# Nanobody swaps against ThiS

An arginine stands out at this site on the thiamine biosynthesis protein ThiS from Burkholderiales: it sits in a helix, while the rest of the site is strands and loops. All structures and outcomes here come from calculation, not experiment.

Target sequence: MTEALHIQLDGQPHNVPAHSTLATLIAALGHAPEAVGTAVNGAFVARAARGDHLLHDGDAVLLFQPIVGG

Starting nanobody: EVQLVESGGGLVQPGRSLTLSCAASGFTSPIQLMTWYRQAPGKQRELVAFIGRGGTNYADSVKGRFTISRDNAKNSIYLQMNSLRPEDTALYYCAAIARDEDDPDNFSQYWGQGTQVTVSS

Folding the sequences together gives this model.
């Protein structure tokens, strides 16, 4: 079994594999990269930076979705 | 124009309380997340607390002492700081994540100027 990181996703406990990036988390959740905005520990992470953003145990990840239809 | 204005900082004795405010104005889309950061002299800026979808979150060093809250009618957030210690001395910054004013298909983070909190006897 791969080592897991214990993070928070939108305020709920969530586990991801060790060495996960924010990009791999978003993809695993089924979101297209452009479908969501993201922050880790209160800091905005731009779409292009997600692939280089390693997650760590205890990180708080938040997702923001586009306003559909206004 | 988008503005975040912090207030409520000051000089206080250890063990006392302060309430910081951050008033947001000029945003044309809903604010997704608001965050308090602090930076002490000679140290890196650190997360204190944030509030948004999914509730609130706190740094371990302030849990049980600080409470973040929001007033959506005033488009403001607050940081109630109780049992203040000298190590809480820092410049406290407010930040907000919202749609980029120049490119609304994207999000951006906006920053205030900060308000000083000094805890000293």
């Amino acid at each position: 079994m791969t080592e897991a990181l214990h993070i928070q996703l939108d305020g709920q406990p969530h586990n991801v594999p060790a060495h996960s990036t924010l990009a791999t988390l978003i993809a695993a959740l089924g979101h297209a990269p452009e479908a969501v905005g993201t922050a880790v520990n209160g800091a905005f992470v731009a779409r292009a930076a997600r692939g280089d953003h390693l997650l760590h145990d205890g990180d708080a990840v938040l997702l923001f979705q586009p306003i559909v239809g206004g | 124009e988008v503005q975040l204005v912090e207030s409520g900082g000051g000089l206080v004795q250890p063990g006392r309380s302060l309430t910081l405010s951050c008033a947001a104005s000029g945003f044309t889309s809903p604010i997704q997340l608001m965050t308090w950061y602090r930076q002490a002299p000679g140290k890196q800026r650190e997360l204190v607390a944030f509030i948004g979808r999914g509730g609130t979150n706190y740094a371990d060093s302030v849990k049980g002492r600080f409470t973040i809250s929001r007033d959506n009618a005033k488009n403001s957030i607050y940081l109630q700081m109780n049992s203040l210690r000298p190590e809480d001395t820092a410049l406290y910054y407010c930040a907000a994540i919202a749609r980029d004013e120049d490119d609304p298909d994207n999000f951006s983070q906006y920053w205030g100027q900060g308000t000083q909190v000094t805890v000293s006897s």

Numbering is sequential along each chain, with no antibody scheme. At the start, the binder's Leu33, Ile97 and Phe107 gather around target Phe64, and its Tyr37 and Gln109 hydrogen-bond to the backbone of the target's Gly42–Phe44 loop. Each step alters the running best, and every swapped residue belongs to the binder.

## Step 1: Gly55→Ser

Gly55, in the CDR2 loop, has no steady target contact. With serine, predicted binding is essentially unchanged, and the swap is dropped. Ser55 only grazes target Asp10 and Gly11, probably too lightly to matter.

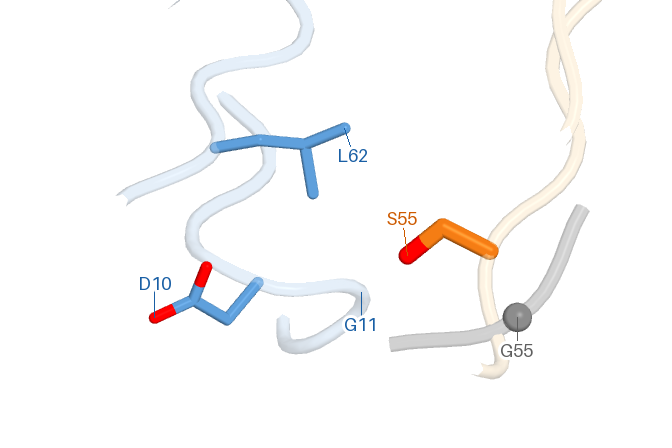
Gly55→Ser, with the old residue gray, the new one orange and target Asp10, Gly11 and Leu62 blue. In every panel, a dashed line is a polar contact in that particular model; the discussion ignores those that don't recur across predictions.

## Step 2: Gln109→Asn

Gln109 in CDR3 hydrogen-bonds to the backbone of target Gly42 and Phe44 and rests against Phe44. Asparagine comes out about level in the prediction, so glutamine stays. The shorter amide holds on to Phe44 but trades the Gly42 bond for contact with Ala43. Gains and losses elsewhere may cancel.

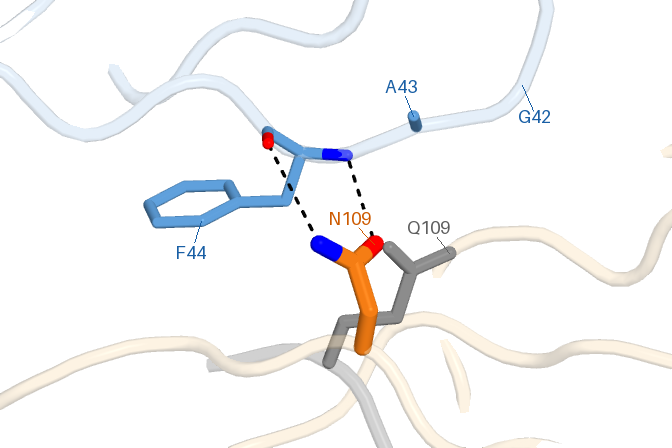
Gln109→Asn with target Gly42, Ala43 and Phe44.

## Step 3: Asp105→Asn

Asp105 in CDR3 only brushes target Arg47. The predicted effect of asparagine is negative, and the starting design stands. The variant cannot be placed reliably, but since the swap removes a charge while preserving size, lost attraction to Arg47 is a plausible cause.

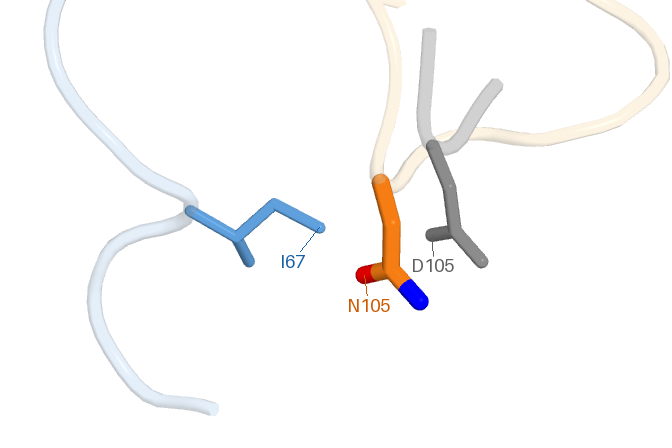
Asp105→Asn with target Ile67.

## Step 4: Pro104→Asp

Pro104 in CDR3 makes no lasting contact with ThiS. Aspartate comes out ahead in the prediction and enters the running best. Its backbone hydrogen-bonds to target Arg47. Binder Asn106 loses its bond to that arginine, while Asp105 gains one to the Arg47 backbone and settles against target Phe44 and Ala46. The benefit may lie in how the loop sits.

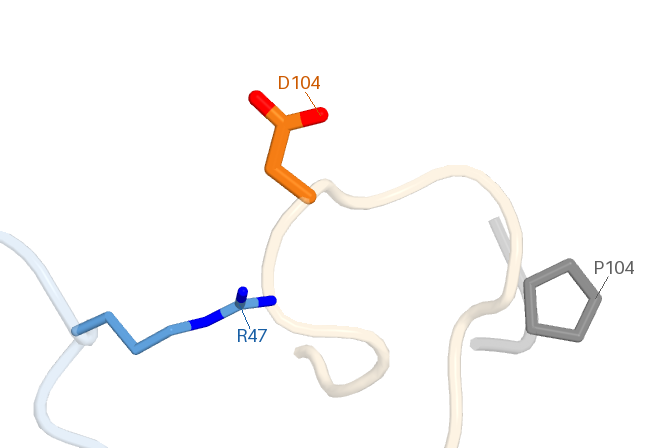
Pro104→Asp with target Arg47, the old binder overlaid on the new pose.

## Step 5: Gln32→Val, Asn106→Gly and Phe107→Tyr

Gln32 in CDR1 lies against target Phe64. In CDR3, Asn106 skims target Arg47 and Pro66, and Phe107 contacts Gly37, Phe44, Phe64, Gln65 and Pro66. The combination is superior by the score, and all three swaps carry forward.

Val32 still meets Phe64, Gly106 grazes Ile67, and Tyr107 covers Gly37, Phe44 and Phe64. Among other shifts, binder Tyr37 gains a hydrogen bond to the backbone of target Asn41. No single swap can take the credit.

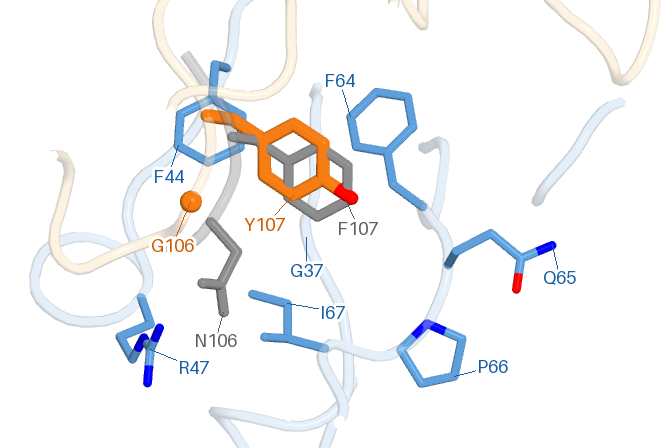
Phe107→Tyr and Asn106→Gly with target residues including Gly37, Phe44, Phe64 and Ile67.

## Step 6: Leu33→Tyr

Leu33 in CDR1 nestles among target Gly42, Leu62 and Phe64. Predicted binding is sharply reduced with tyrosine, so leucine stays. The ring reaches Leu62 and Phe64 but loses Gly42, suggesting a shape that fits this space poorly.

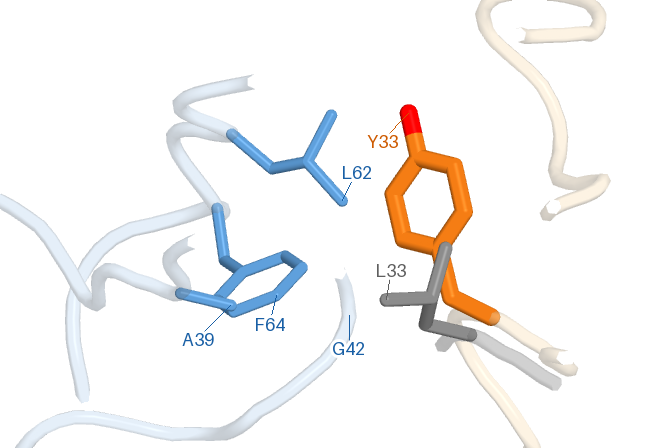
Leu33→Tyr with target Ala39, Gly42, Leu62 and Phe64.

## Step 7: Ile97→Val

Ile97 in CDR3 spans target Phe44 and Phe64. Valine comes out behind in the prediction and is discarded. One carbon smaller, it reaches only Phe44. The lost nonpolar contact seems to outweigh a hydrogen bond gained between binder Thr35 and the target's Gly42 backbone.

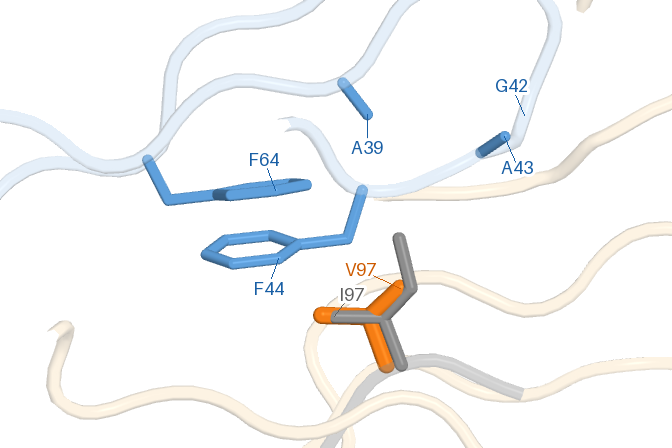
Ile97→Val with target residues including Phe44 and Phe64.

## Step 8: Asn57→His

Asn57 in CDR2 makes only glancing contact with target Gln8 and Ala60. The predicted effect is positive, and histidine joins the running best. Its ring sits against Ala60, probably covering that methyl group better than the smaller amide does.

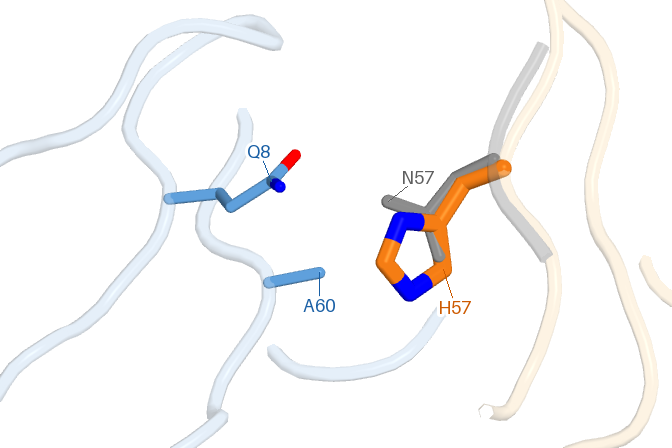
Asn57→His with target Gln8 and Ala60.

## Step 9: Leu33→Ile

Leu33, touching target Gly42, Leu62 and Phe64, gives way to its isomer. The variant is far inferior by the score and is dropped. Ile33 retains Leu62 and Phe64 but misses Gly42. With size and hydrophobicity nearly the same, the position of the branch is the likely cause.

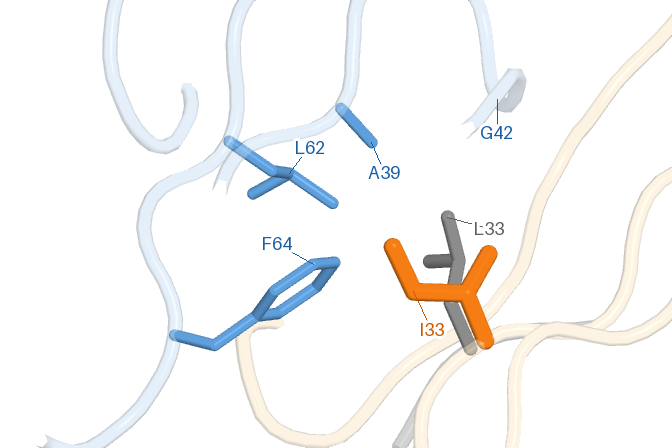
Leu33→Ile with target Ala39, Gly42, Leu62 and Phe64.

## Step 10: Asp104→Glu

Asp104 hydrogen-bonds through its backbone to target Arg47. Glutamate leaves predicted binding about the same, and aspartate remains. The bond persists, as one might expect when it does not depend on side-chain length.

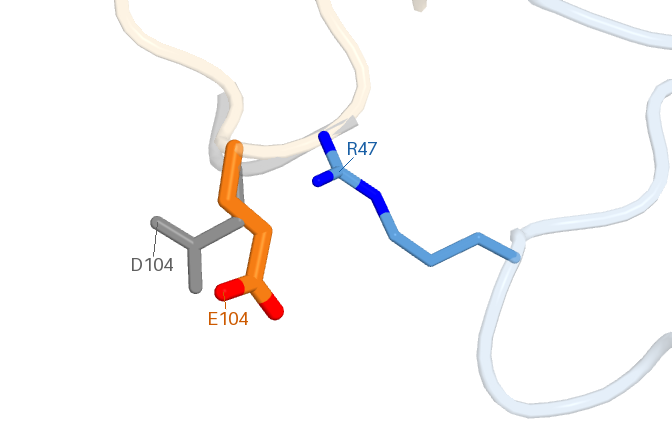
Asp104→Glu with target Arg47.

## Step 11: His57→Ser

His57 leans on target Ala60. Serine falls far behind in the prediction and is not kept. It hardly reaches Ala60, which suggests this position needs enough bulk to cross the gap.

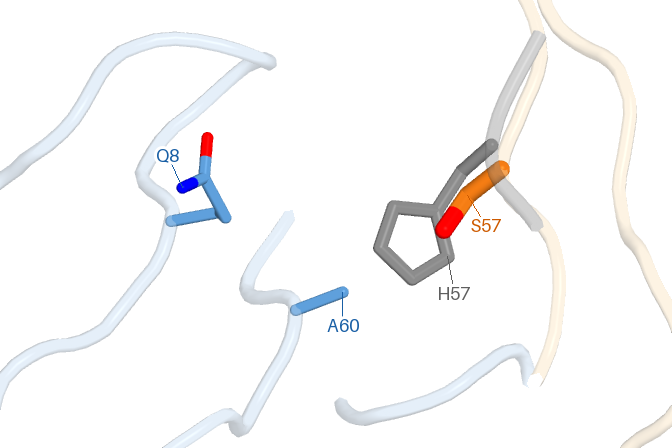
His57→Ser with target Gln8 and Ala60.

## Step 12: Phe50→Gln, His57→Val and Asp104→Thr

Phe50 in CDR2 covers target Asn41, Ala60 and Leu62, while His57 meets Ala60 and the Asp104 backbone bonds to Arg47. The predicted effect is strongly negative, and none of the swaps is kept. No dependable bound arrangement emerges. Removing both rings near Ala60 may be responsible, but the swaps cannot be separated.

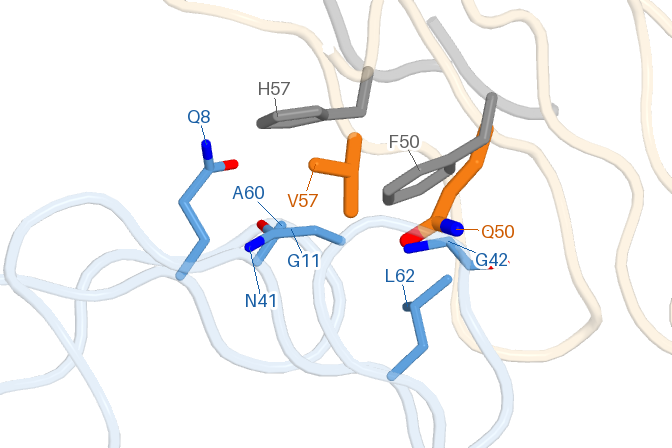
Phe50→Gln and His57→Val with target residues including Asn41, Ala60 and Leu62.

## Step 13: Tyr107→Lys

Tyr107 lies across target Gly37, Phe44 and Phe64. Lysine greatly reduces predicted binding, so tyrosine stays. Lys107 finds no stable partner, and binder Asp105 loses target Phe44, although binder Ser108 now touches it. A flexible, charged chain is probably a poor match for this aromatic patch.

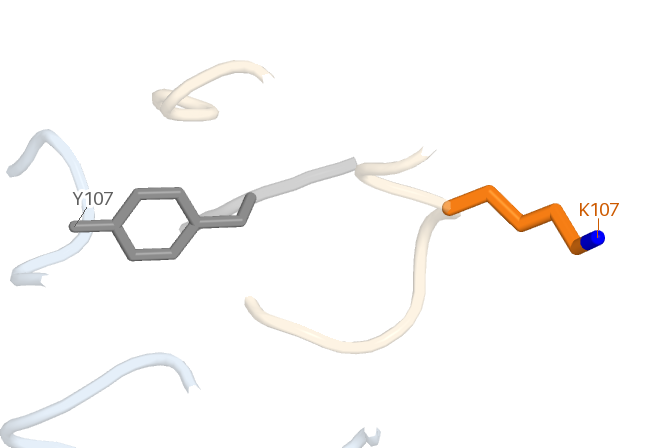
Tyr107→Lys, the old binder overlaid on the new pose, with no target residue near enough to draw.

## Step 14: Leu33→Val

A smaller side chain replaces Leu33 against target Gly42, Leu62 and Phe64. Valine is inferior by the score and is set aside. Like tyrosine and isoleucine, it keeps Leu62 and Phe64 but loses Gly42, again pointing to leucine's shape. Binder Tyr37 also loses its packing against Gly42. The contacts do not explain why valine costs less than isoleucine.

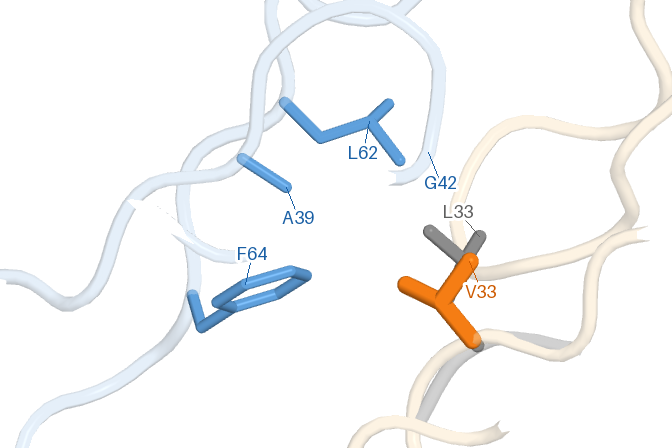
Leu33→Val with target Ala39, Gly42, Leu62 and Phe64.

## Step 15: Asp104→Pro, Tyr107→Phe and Gln109→Glu

Asp104 bonds to target Arg47, and Tyr107 covers Gly37, Phe44 and Phe64. Gln109 bonds to the target backbone at Gly42 and Phe44 and touches Ala43 and Phe44. Together the swaps come out roughly even in the prediction, leaving the running best in place.

Pro104 keeps the backbone bond, Phe107 adds target Pro66, and Glu109 holds only Phe44. Binder Arg99 gains a bond to the target's Gln65 backbone. Neither Asp104 nor the Tyr107 hydroxyl appears essential in this combination, though opposing effects could be hidden.

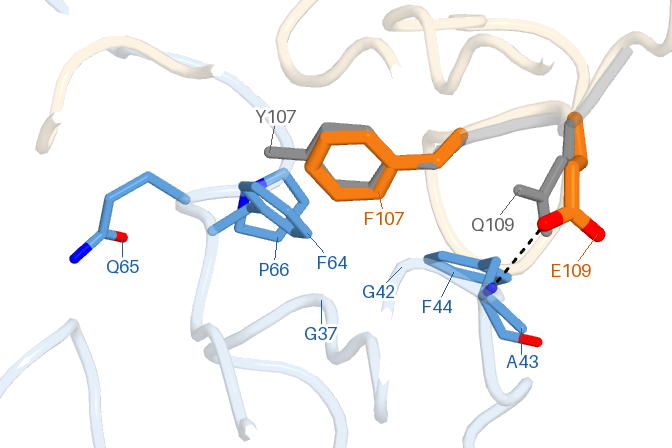
Tyr107→Phe and Gln109→Glu with target residues including Gly37, Gly42, Phe44, Phe64 and Pro66.

## Step 16: Arg53→Glu

Arg53 in CDR2 forms a salt bridge with target Asp10 in the starting design but has no steady contact in the running best. The predicted effect of reversing its charge is about neutral, and arginine stays. Glu53 also has no partner, which probably explains the indifference.

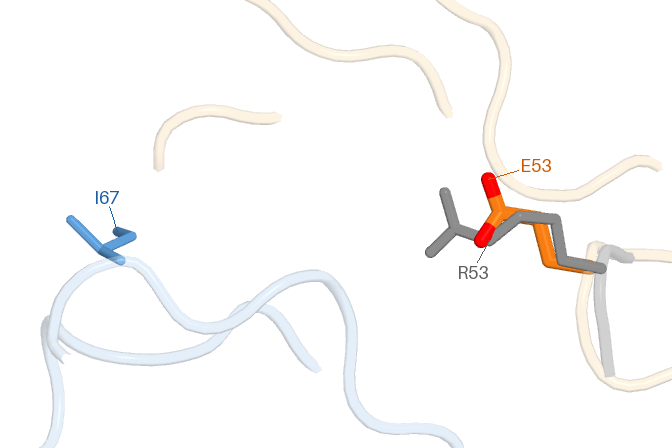
Arg53→Glu with target Ile67.

## Step 17: Asp105→Tyr

Asp105 now fits against target Phe44, Ala46 and Arg47, forming a salt bridge with the arginine and a hydrogen bond to its backbone. Tyrosine comes out far behind in the prediction and is rejected. It merely brushes Arg47, and binder Asp104 loses its bond there too. Together with the asparagine result, this suggests a need for negative charge.

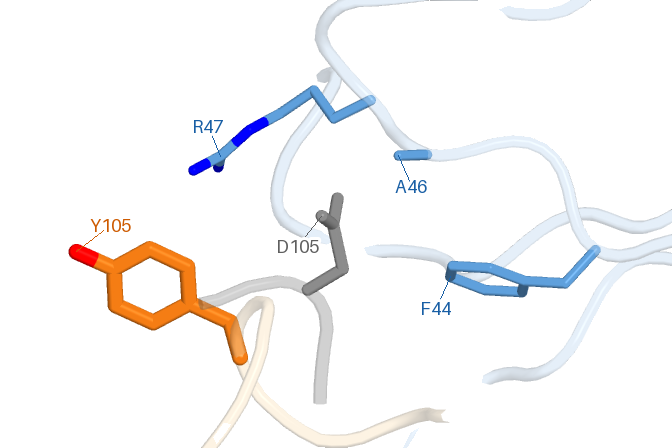
Asp105→Tyr with target Phe44, Ala46 and Arg47.

## Step 18: Arg99→Lys

Arg99 in CDR3 skims target Pro66 and Ile67. Predicted binding is effectively unchanged with lysine, which is not adopted. Lys99 has no persistent contact, so those light touches apparently contribute little.

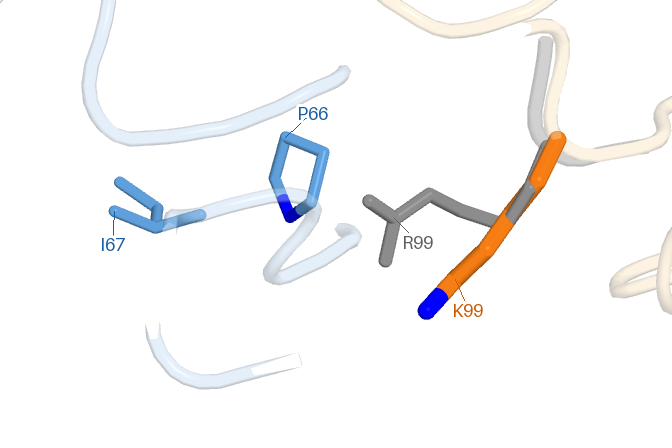
Arg99→Lys with target Pro66 and Ile67.

## Step 19: His57→Arg

His57 rests its ring on target Ala60. With arginine, predicted binding is reduced, and histidine stays. Arg57 still meets Ala60 and even adds a hydrogen bond to the backbone of target Gly58, so the contacts do not explain the loss. Its charge or flexibility may carry a cost.

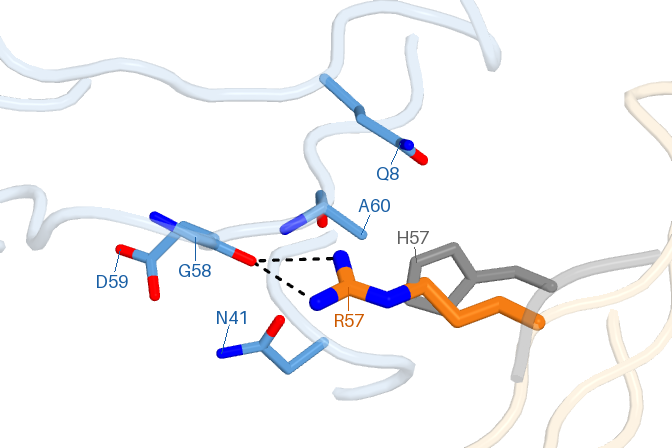
His57→Arg with target residues including Gly58 and Ala60.

## The resulting design

The overall best is the design from step 8: EVQLVESGGGLVQPGRSLTLSCAASGFTSPIVLMTWYRQAPGKQRELVAFIGRGGTHYADSVKGRFTISRDNAKNSIYLQMNSLRPEDTALYYCAAIARDEDDDDGYSQYWGQGTQVTVSS

It carries Gln32→Val, Asn57→His, Pro104→Asp, Asn106→Gly and Phe107→Tyr. It comes out far ahead of the start in the prediction, and its interface is modelled with moderate confidence.

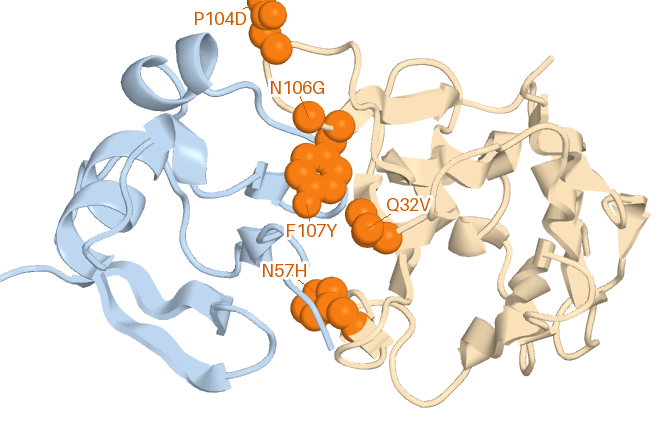
The whole final complex, with the target pale blue, the binder pale orange and side chains that differ from the start as orange spheres.

## What ThiS wants from a binder

The predictions favor a closely fitted nonpolar surface over target Phe44, Leu62 and Phe64. On the binder, that means leucine at 33, isoleucine rather than valine at 97, and an aromatic ring at 107. Around this core, they favor aspartate at 105 to pair with target Arg47, and histidine at 57 against target Ala60.

Binder Tyr37 and Gln109 supply hydrogen bonds to the target's Asn41–Phe44 backbone, and binder Phe50 adds packing, though no step isolates Tyr37 or Phe50. Positions 53, 55, 99 and 109 tolerate the swaps tried, and 104 accepts either acid.

The changes to avoid, by these predictions, are reshaping Leu33, shortening Ile97, putting lysine at 107, removing the charge at 105, and replacing His57 with a much smaller or a long cationic side chain.